# Reading an antibody interface, one replacement at a time

The target is a nuclear transport factor 2 family protein from Alphaproteobacteria.

Target sequence: MTPTQKAALDQFYAGATAQDASMIRPLLTDDFTFKAPMMNFDEPDAYVAHLVGFCGYVKDSRHIAQGNHVVHVFTLVATMPDGEKELEMCDIFTFVGDKIARQELYTDSKQFPDEQAA

Starting antibody Fv, each chain numbered sequentially: VH: QVQLVQSGAEVKKPGSSVKVSCKASGGTFSNFQIHWVRQAPGQGLEWIGRIVPVLGIINYNQKFKGRATITADKSTSTAYMELSSLRSEDTAVYYCARVDFFFGGVEYYWGQGTLVTVSS VL: QIQLTQSPSSLSASVGDRVTITCSASSSVGVLYWYQQKPGKAPKAWIYYTKKLQSGVPSRFSGSGSGTDYTLTISSLQPEDFATYYCQQFYLLPYTFGGGTKVEIK

Predicted structure:
């Protein structure tokens, strides 16, 4: 992981933890996309607004980097409608220069109960 | 369904403090953001601050820094906003609002409001 | 902090009219939020992420915009739409509201 990639991801995580959109949005390219089994965003602004509203934190982080890609494996500790959950997650960040152009979340979507049922 | 019920109206003297409560029912309290907003008579909405209890986050509008204290009690599913050194300009309806950002959308719940009157 | 300027501050309109309300931010806010408030009542969430309607909001409402300039549009005003509308940003602390636009019966 390059120093630039590390600085960007450190700020990304700090912004999510602080629930502060202004810390995260500058790190993303204007054509940034987010893909996950349960949802997708093709607009960075809507993604950032949604990300910083989500109540959870990260533990047991490790990173694996190759070229412009950084994989983040972690446990998300999040409060769901049916209680607190520990959720196993894998993110792939794709960089273009010092900005993130893509984030792909890999997880078992059955860890996420139907949010509308709460 | 989540409902927010606030404490009743209060009449206060200048220089005193007020503590408004906001009790959640019908859901869990610990996984939400609670925002405090006020509205002076005939005026618009003004953001006071927020608390995110599960993350330990509290943020204040700098206008109220040093006078506003926002807390939460998970055991009673109740959030509080205390405003000290009251002035006549603090006369307003004080609202709590719960904002949830789920994967599938955003849910909003507003309390009924608490009128605080600061009379000289 | 980010100032939100709504225009107009008030307007009079008839049932069936097309109404457009603007919200201008002093710097980019990414997305915008809209609330409807009737006299003596708490605000209701109306539009989030600039253009997404909250559940139960009629399809005659729409939101648009980006960067610093945003609009709320009512395509054909109905009697129940007479209210005050507020914009809000959740981008930069402290979060701020616009001054409101009161929509009144003509």
């Amino acid at each position: 992981m390059t120093p630039t990639q590390k600085a960007a991801l450190d700020q990304f995580y700090a912004g999510a933890t602080a629930q502060d959109a202004s810390m995260i949005r500058p790190l993303l390219t204007d054509d940034f996309t987010f893909k996950a089994p349960m949802m997708n965003f093709d607009e960075p602004d809507a993604y950032v607004a949604h990300l910083v509203g989500f109540c959870g934190y990260v533990k047991d982080s490790r990173h694996i980097a190759q070229g412009n890609h950084v994989v983040h494996v972690f446990t998300l500790v999040a409060t769901m409608p049916d209680g607190e959950k520990e959720l196993e997650m894998c993110d792939i960040f794709t960089f273009v220069g010092d900005k993130i152009a893509r984030q792909e979340l890999y997880t078992d979507s059955k860890q996420f109960p139907d949010e509308q049922a709460a | 369904q989540v409902q927010l019920v606030q404490s009743g109206a209060e009449v206060k003297k200048p220089g005193s403090s007020v503590k408004v409560s906001c009790k959640a029912s019908g859901g869990t309290f610990s996984n939400f953001q609670i925002h405090w907003v006020r509205q002076a008579p005939g005026q618009g909405l003004e953001w006071i601050g927020r608390i995110v209890p599960v993350l330990g986050i509290i943020n204040y509008n700098q206008k109220f820094k040093g006078r506003a204290t926002i807390t939460a009690d998970k055991s009673t599913s109740t959030a509080y906003m205390e405003l000290s050194s009251l002035r006549s300009e603090d006369t307003a309806v004080y609202y709590c609002a719960r904002v949830d950002f789920f994967f599938g959308g955003v849910e909003y719940y507003w309390g009924q409001g608490t009128l605080v009157t600061v009379s000289s | 902090q980010i100032q939100l300027t709504q225009s107009p501050s008030s307007l009079s309109a008839s049932v069936g009219d097309r109404v457009t309300i603007t919200c201008s931010a002093s710097s980019s806010v990414g997305v915008l939020y809209w609330y409807q408030q009737k006299p003596g009542k708490a605000p209701k969430a109306w539009i989030y992420y600039t253009k997404k309607l909250q559940s139960g909001v009629p399809s005659r409402f729409s939101g648009s915009g980006s960067g610093t300039d945003y609009t709320l549009t009512i395509s054909s005003l109905q009697p129940e739409d007479f209210a005050t509308y507020y914009c809000q940003q959740f981008y930069l602390l402290p979060y701020t509201f616009g001054g409101g636009t009161k929509v009144e019966i003509k």

Every structure and outcome here is a computed view of the interface, and none is a laboratory measurement.

## Around target Q19 and T79

Round 1 tries light L93R, and predicted affinity for the target is essentially unchanged. The leucine has no steady partner, and the arginine only grazes target A18, Q19 and D20, forming no salt bridge. Elsewhere, light K51 loses its salt bridge with target E43, at no evident cost. The leucine stays.

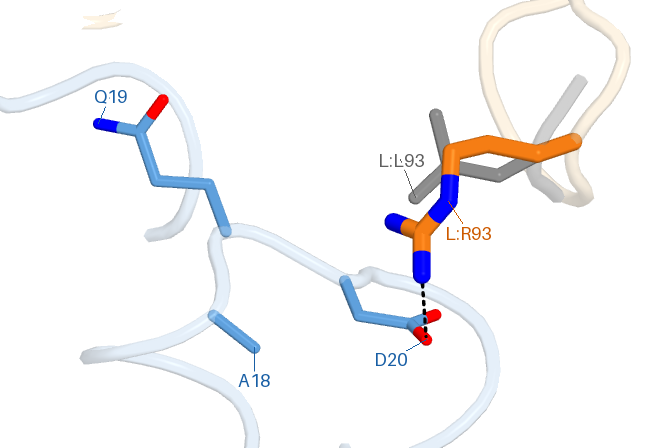
Light L93R beside target A18, Q19 and D20, with the old side chain gray, the new one orange and target residues blue. Only one of the repeated predictions is pictured each time, with dashes for its possible hydrogen bonds; the description keeps to bonds found in a majority of the models.

With heavy V52I and heavy F101I in round 2, modelled binding is unaffected. Heavy position 52 still rests against target Q19, and heavy 101 against target H50 and G53. These patches appear to accept more than one hydrophobic shape. Neither replacement is kept.

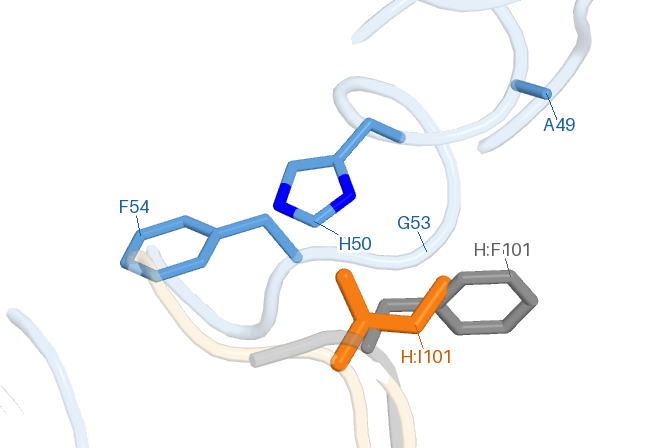
Heavy F101I with target A49, H50, G53 and F54.

In round 3, heavy N31T seems inconsequential for predicted binding. Asparagine lies against target T79, whereas the shorter threonine just brushes it and target C55. That packing probably contributes little, and the starting design stands.

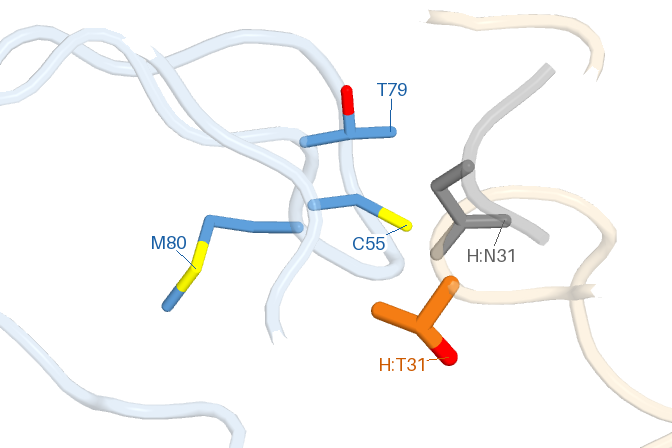
Heavy N31T with target C55, T79 and M80.

## The target's H50 helix and Q19 loop

Round 4 combines heavy R50F and light Y49G, a variant predicted to bind far worse and therefore dropped. The arginine hydrogen-bonds to the backbone of target A18 and Q19, while the tyrosine covers target A49 and H50 and hydrogen-bonds to the latter. Neither new side chain can make such bonds, but the variant cannot be placed reliably, and the blame cannot be divided.

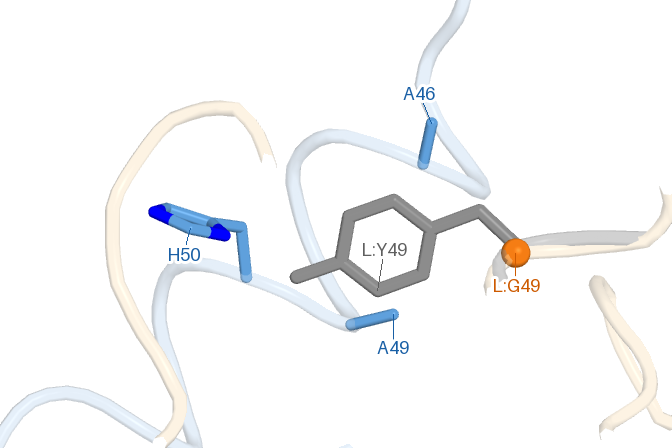
Light Y49G, laid onto the earlier pose, with target A46, A49 and H50.

Round 5 tests light Y49N alone, and it would seem to leave predicted affinity far lower. Again no trustworthy pose emerges. Asparagine can hydrogen-bond, but presumably lacks the reach and broad face that tyrosine offers target A49 and H50. The tyrosine stays.

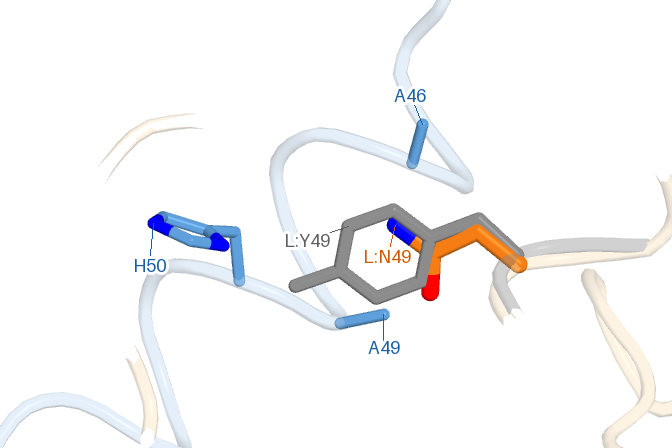
Light Y49N, laid onto the earlier pose, with target A46, A49 and H50.

In round 6, with heavy I57L and light V31N, the modelled grip is no tighter or looser than before. The pose differs, however. Heavy position 57 trades target A18 and Q19 for M23, and light 31 gives up target D45 and A46 for a faint touch on A49. Neither replacement is carried forward.

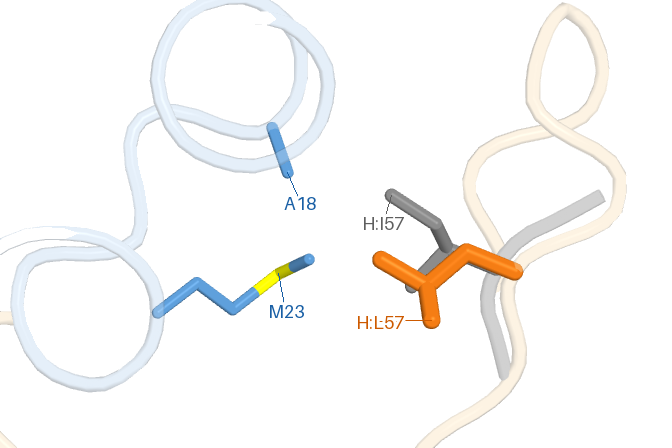
Heavy I57L with target A18 and M23, the old binder laid onto the new pose.

Round 7 pairs heavy I57L with heavy G105T, and predicted affinity improves. Leucine meets target A18 and Q19 as isoleucine does, and threonine, like glycine, hardly reaches target H50. Elsewhere, heavy N31 gains a hydrogen bond to target T79 and heavy F102 meets target M80, while heavy F102 and F103 lose their packing against target E115. These mixed shifts do not clearly explain the gain. Both replacements enter the best design so far.

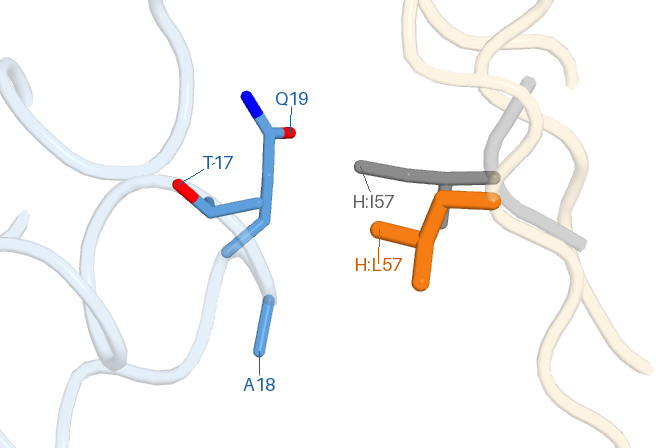
Heavy I57L with target T17, A18 and Q19.

## The CDR3 loops and their neighbors

On the matter of heavy S30T and heavy F102N, in round 8, computed binding is unaffected. Heavy position 30 loses only a marginal contact with target T79. Heavy 102 stops packing against target M80 and P81 but keeps its backbone hydrogen bond to target H50, which may matter more than the ring. The pair is set aside.

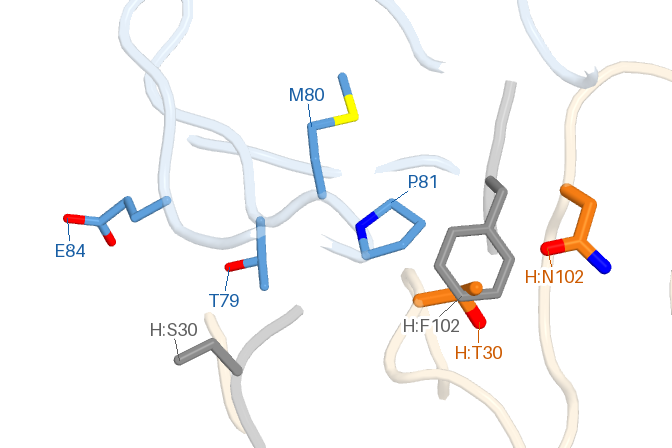
Heavy F102N and S30T with target T79, M80, P81 and E84.

Round 9 places light F90V in the best design so far, where it seems to make no difference to predicted binding. Both side chains merely skim target A21, so there is probably little to lose by shrinking this one. It is not adopted.

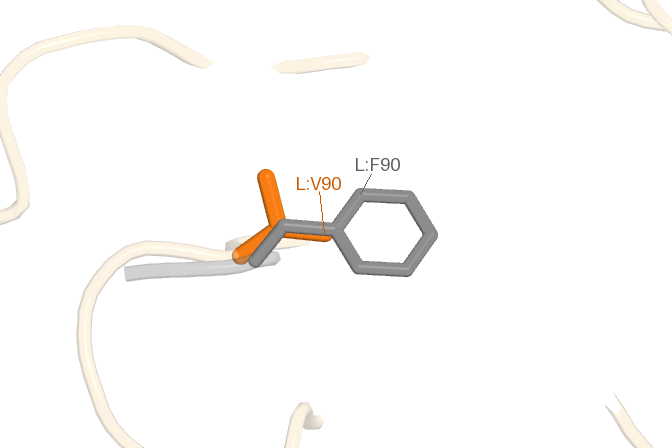
Light F90V, with no target residue close enough to draw.

Round 10's light Y91S variant is expected to bind worse and is discarded. Tyrosine spreads across target A21, S22 and R25, while serine scarcely reaches A21. Keeping a hydroxyl is apparently no substitute for a ring that covers this helical surface.

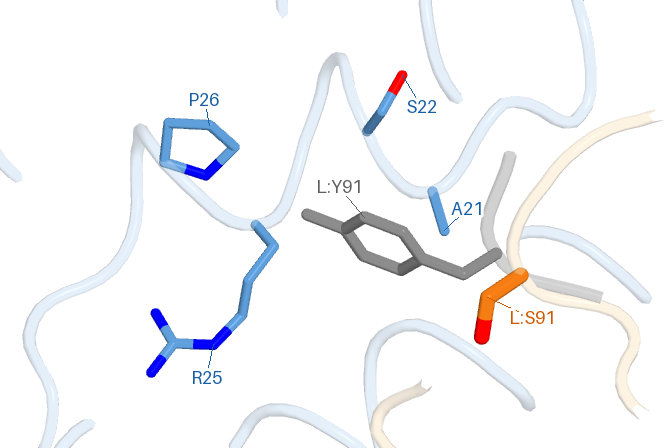
Light Y91S with target A21, S22, R25 and P26.

In round 11, heavy N31S with light Y49P would seem to leave modelled affinity far lower, with no dependable pose. The asparagine contacts target C55, A78 and T79, and the tyrosine target A46, A49 and H50. Proline supplies neither an aromatic ring nor a hydroxyl. Rounds 3 and 5 make it the likelier culprit, though it is not tested alone. Both replacements are rejected.

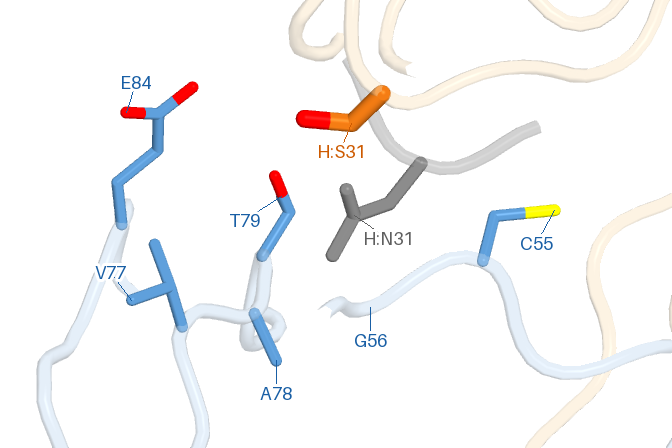
Heavy N31S, laid onto the earlier pose, with target residues including C55, A78 and T79.

With light G30H and light F90S in round 12, the predicted grip is tighter than before. Glycine hardly touches target D45, whereas histidine lies against target R25 and D45 and hydrogen-bonds to the aspartate. Light position 90 still only skims target A21. The contacts point toward the histidine, but no variant isolates it. Both replacements are carried forward.

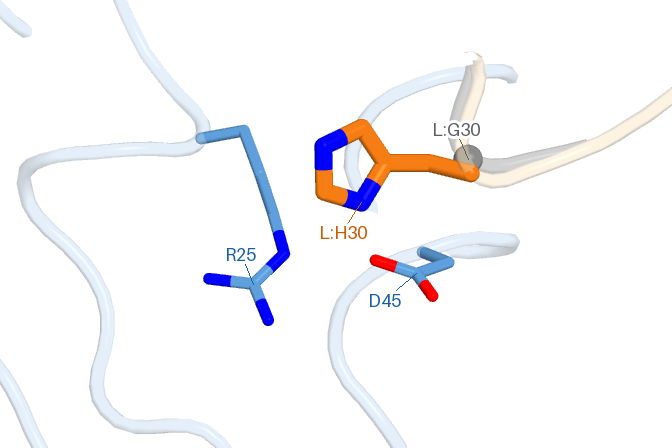
Light G30H with target R25 and D45.

## Around target H50 and E115

After heavy F103W in round 13, predicted affinity is about the same. Tryptophan retains target M39, F54 and F112, adds target M38, and gives up packing against target M80 and E115. Its backbone hydrogen-bonds to target H50 and E115. This largely hydrophobic patch seems to accommodate either ring, and phenylalanine stays.

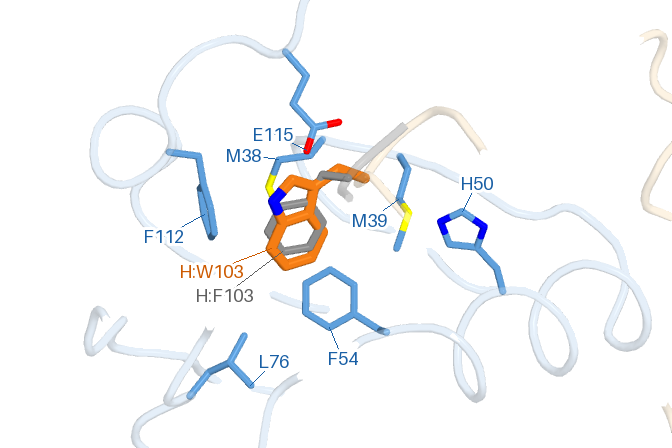
Heavy F103W with target residues including M38, M39, F54 and F112.

As for light Y49L in round 14, modelled binding suffers greatly. The tyrosine's contacts with target A46, A49 and H50 give way to leucine resting on target V52. The pose shifts, and heavy Q33, R50 and V52 lose contacts with target Q19. Hydrophobic bulk alone appears insufficient to hold the antibody in register, so the tyrosine is retained.

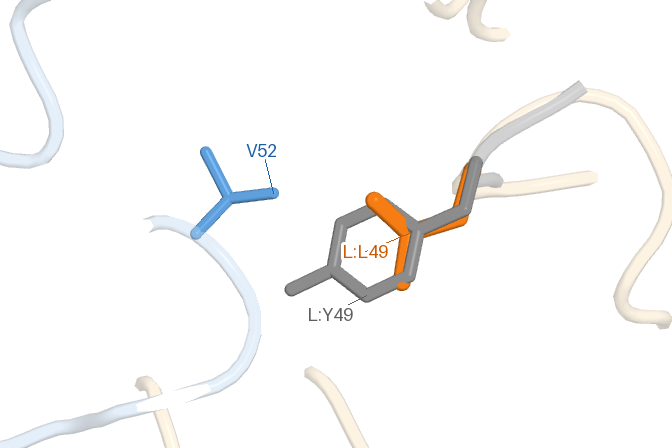
Light Y49L with target V52, the old binder laid onto the new pose.

In round 15, heavy T105G seems favorable to predicted binding, and it is kept. Either residue only grazes target H50, but with glycine, neighboring heavy G104 gains a backbone hydrogen bond to target E115, and heavy V54 reaches target T79. Glycine's flexibility may let the loop settle. This also suggests that the threonine is not the source of round 7's gain, although the light chain has changed since.

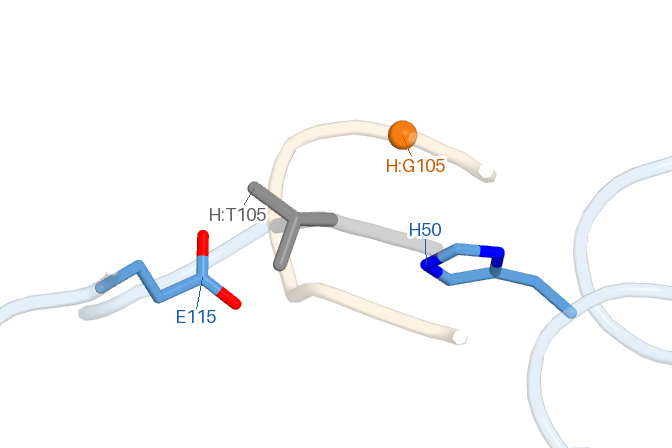
Heavy T105G with target H50 and E115.

## The whole interface

The best design overall carries heavy I57L, light G30H and light F90S. It is predicted to bind far better than the start, with a confidently modelled interface.

Its sequence: VH: QVQLVQSGAEVKKPGSSVKVSCKASGGTFSNFQIHWVRQAPGQGLEWIGRIVPVLGLINYNQKFKGRATITADKSTSTAYMELSSLRSEDTAVYYCARVDFFFGGVEYYWGQGTLVTVSS VL: QIQLTQSPSSLSASVGDRVTITCSASSSVHVLYWYQQKPGKAPKAWIYYTKKLQSGVPSRFSGSGSGTDYTLTISSLQPEDFATYYCQQSYLLPYTFGGGTKVEIK

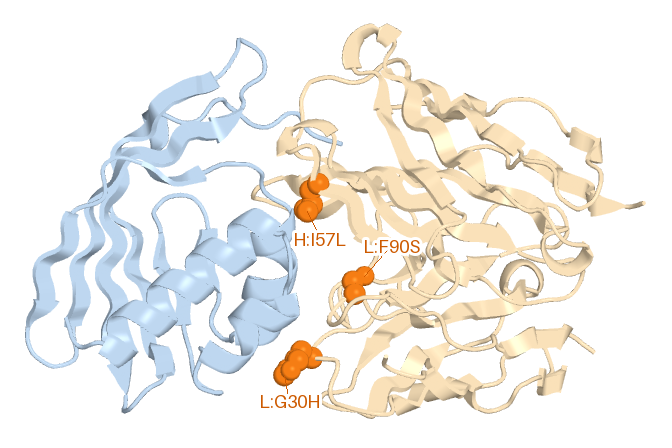
The final complex, with the target pale blue, the binder pale orange and side chains that differ from the start as orange spheres.

Above all, the predictions favor tyrosine at light 49, covering target A46, A49 and H50 and hydrogen-bonding to that histidine. They also favor a broad ring at light 91 against target A21, S22 and R25, and probably a histidine at light 30 to reach target D45.

On the heavy chain, the favored design holds target Q19 through hydrogen bonds from Q33 and R50, surrounded by hydrophobic V52, L55 and L57. An aromatic residue at heavy 103 suits target M39, F54 and F112. The backbone of heavy 102 to 104 bonds to target H50 and E115, apparently helped by glycine at heavy 105.

The tested replacements at heavy 101 and 102 and light 93 appear tolerated but bring no predicted gain. The changes to avoid are replacing light Y49 and trimming light Y91 to a small side chain.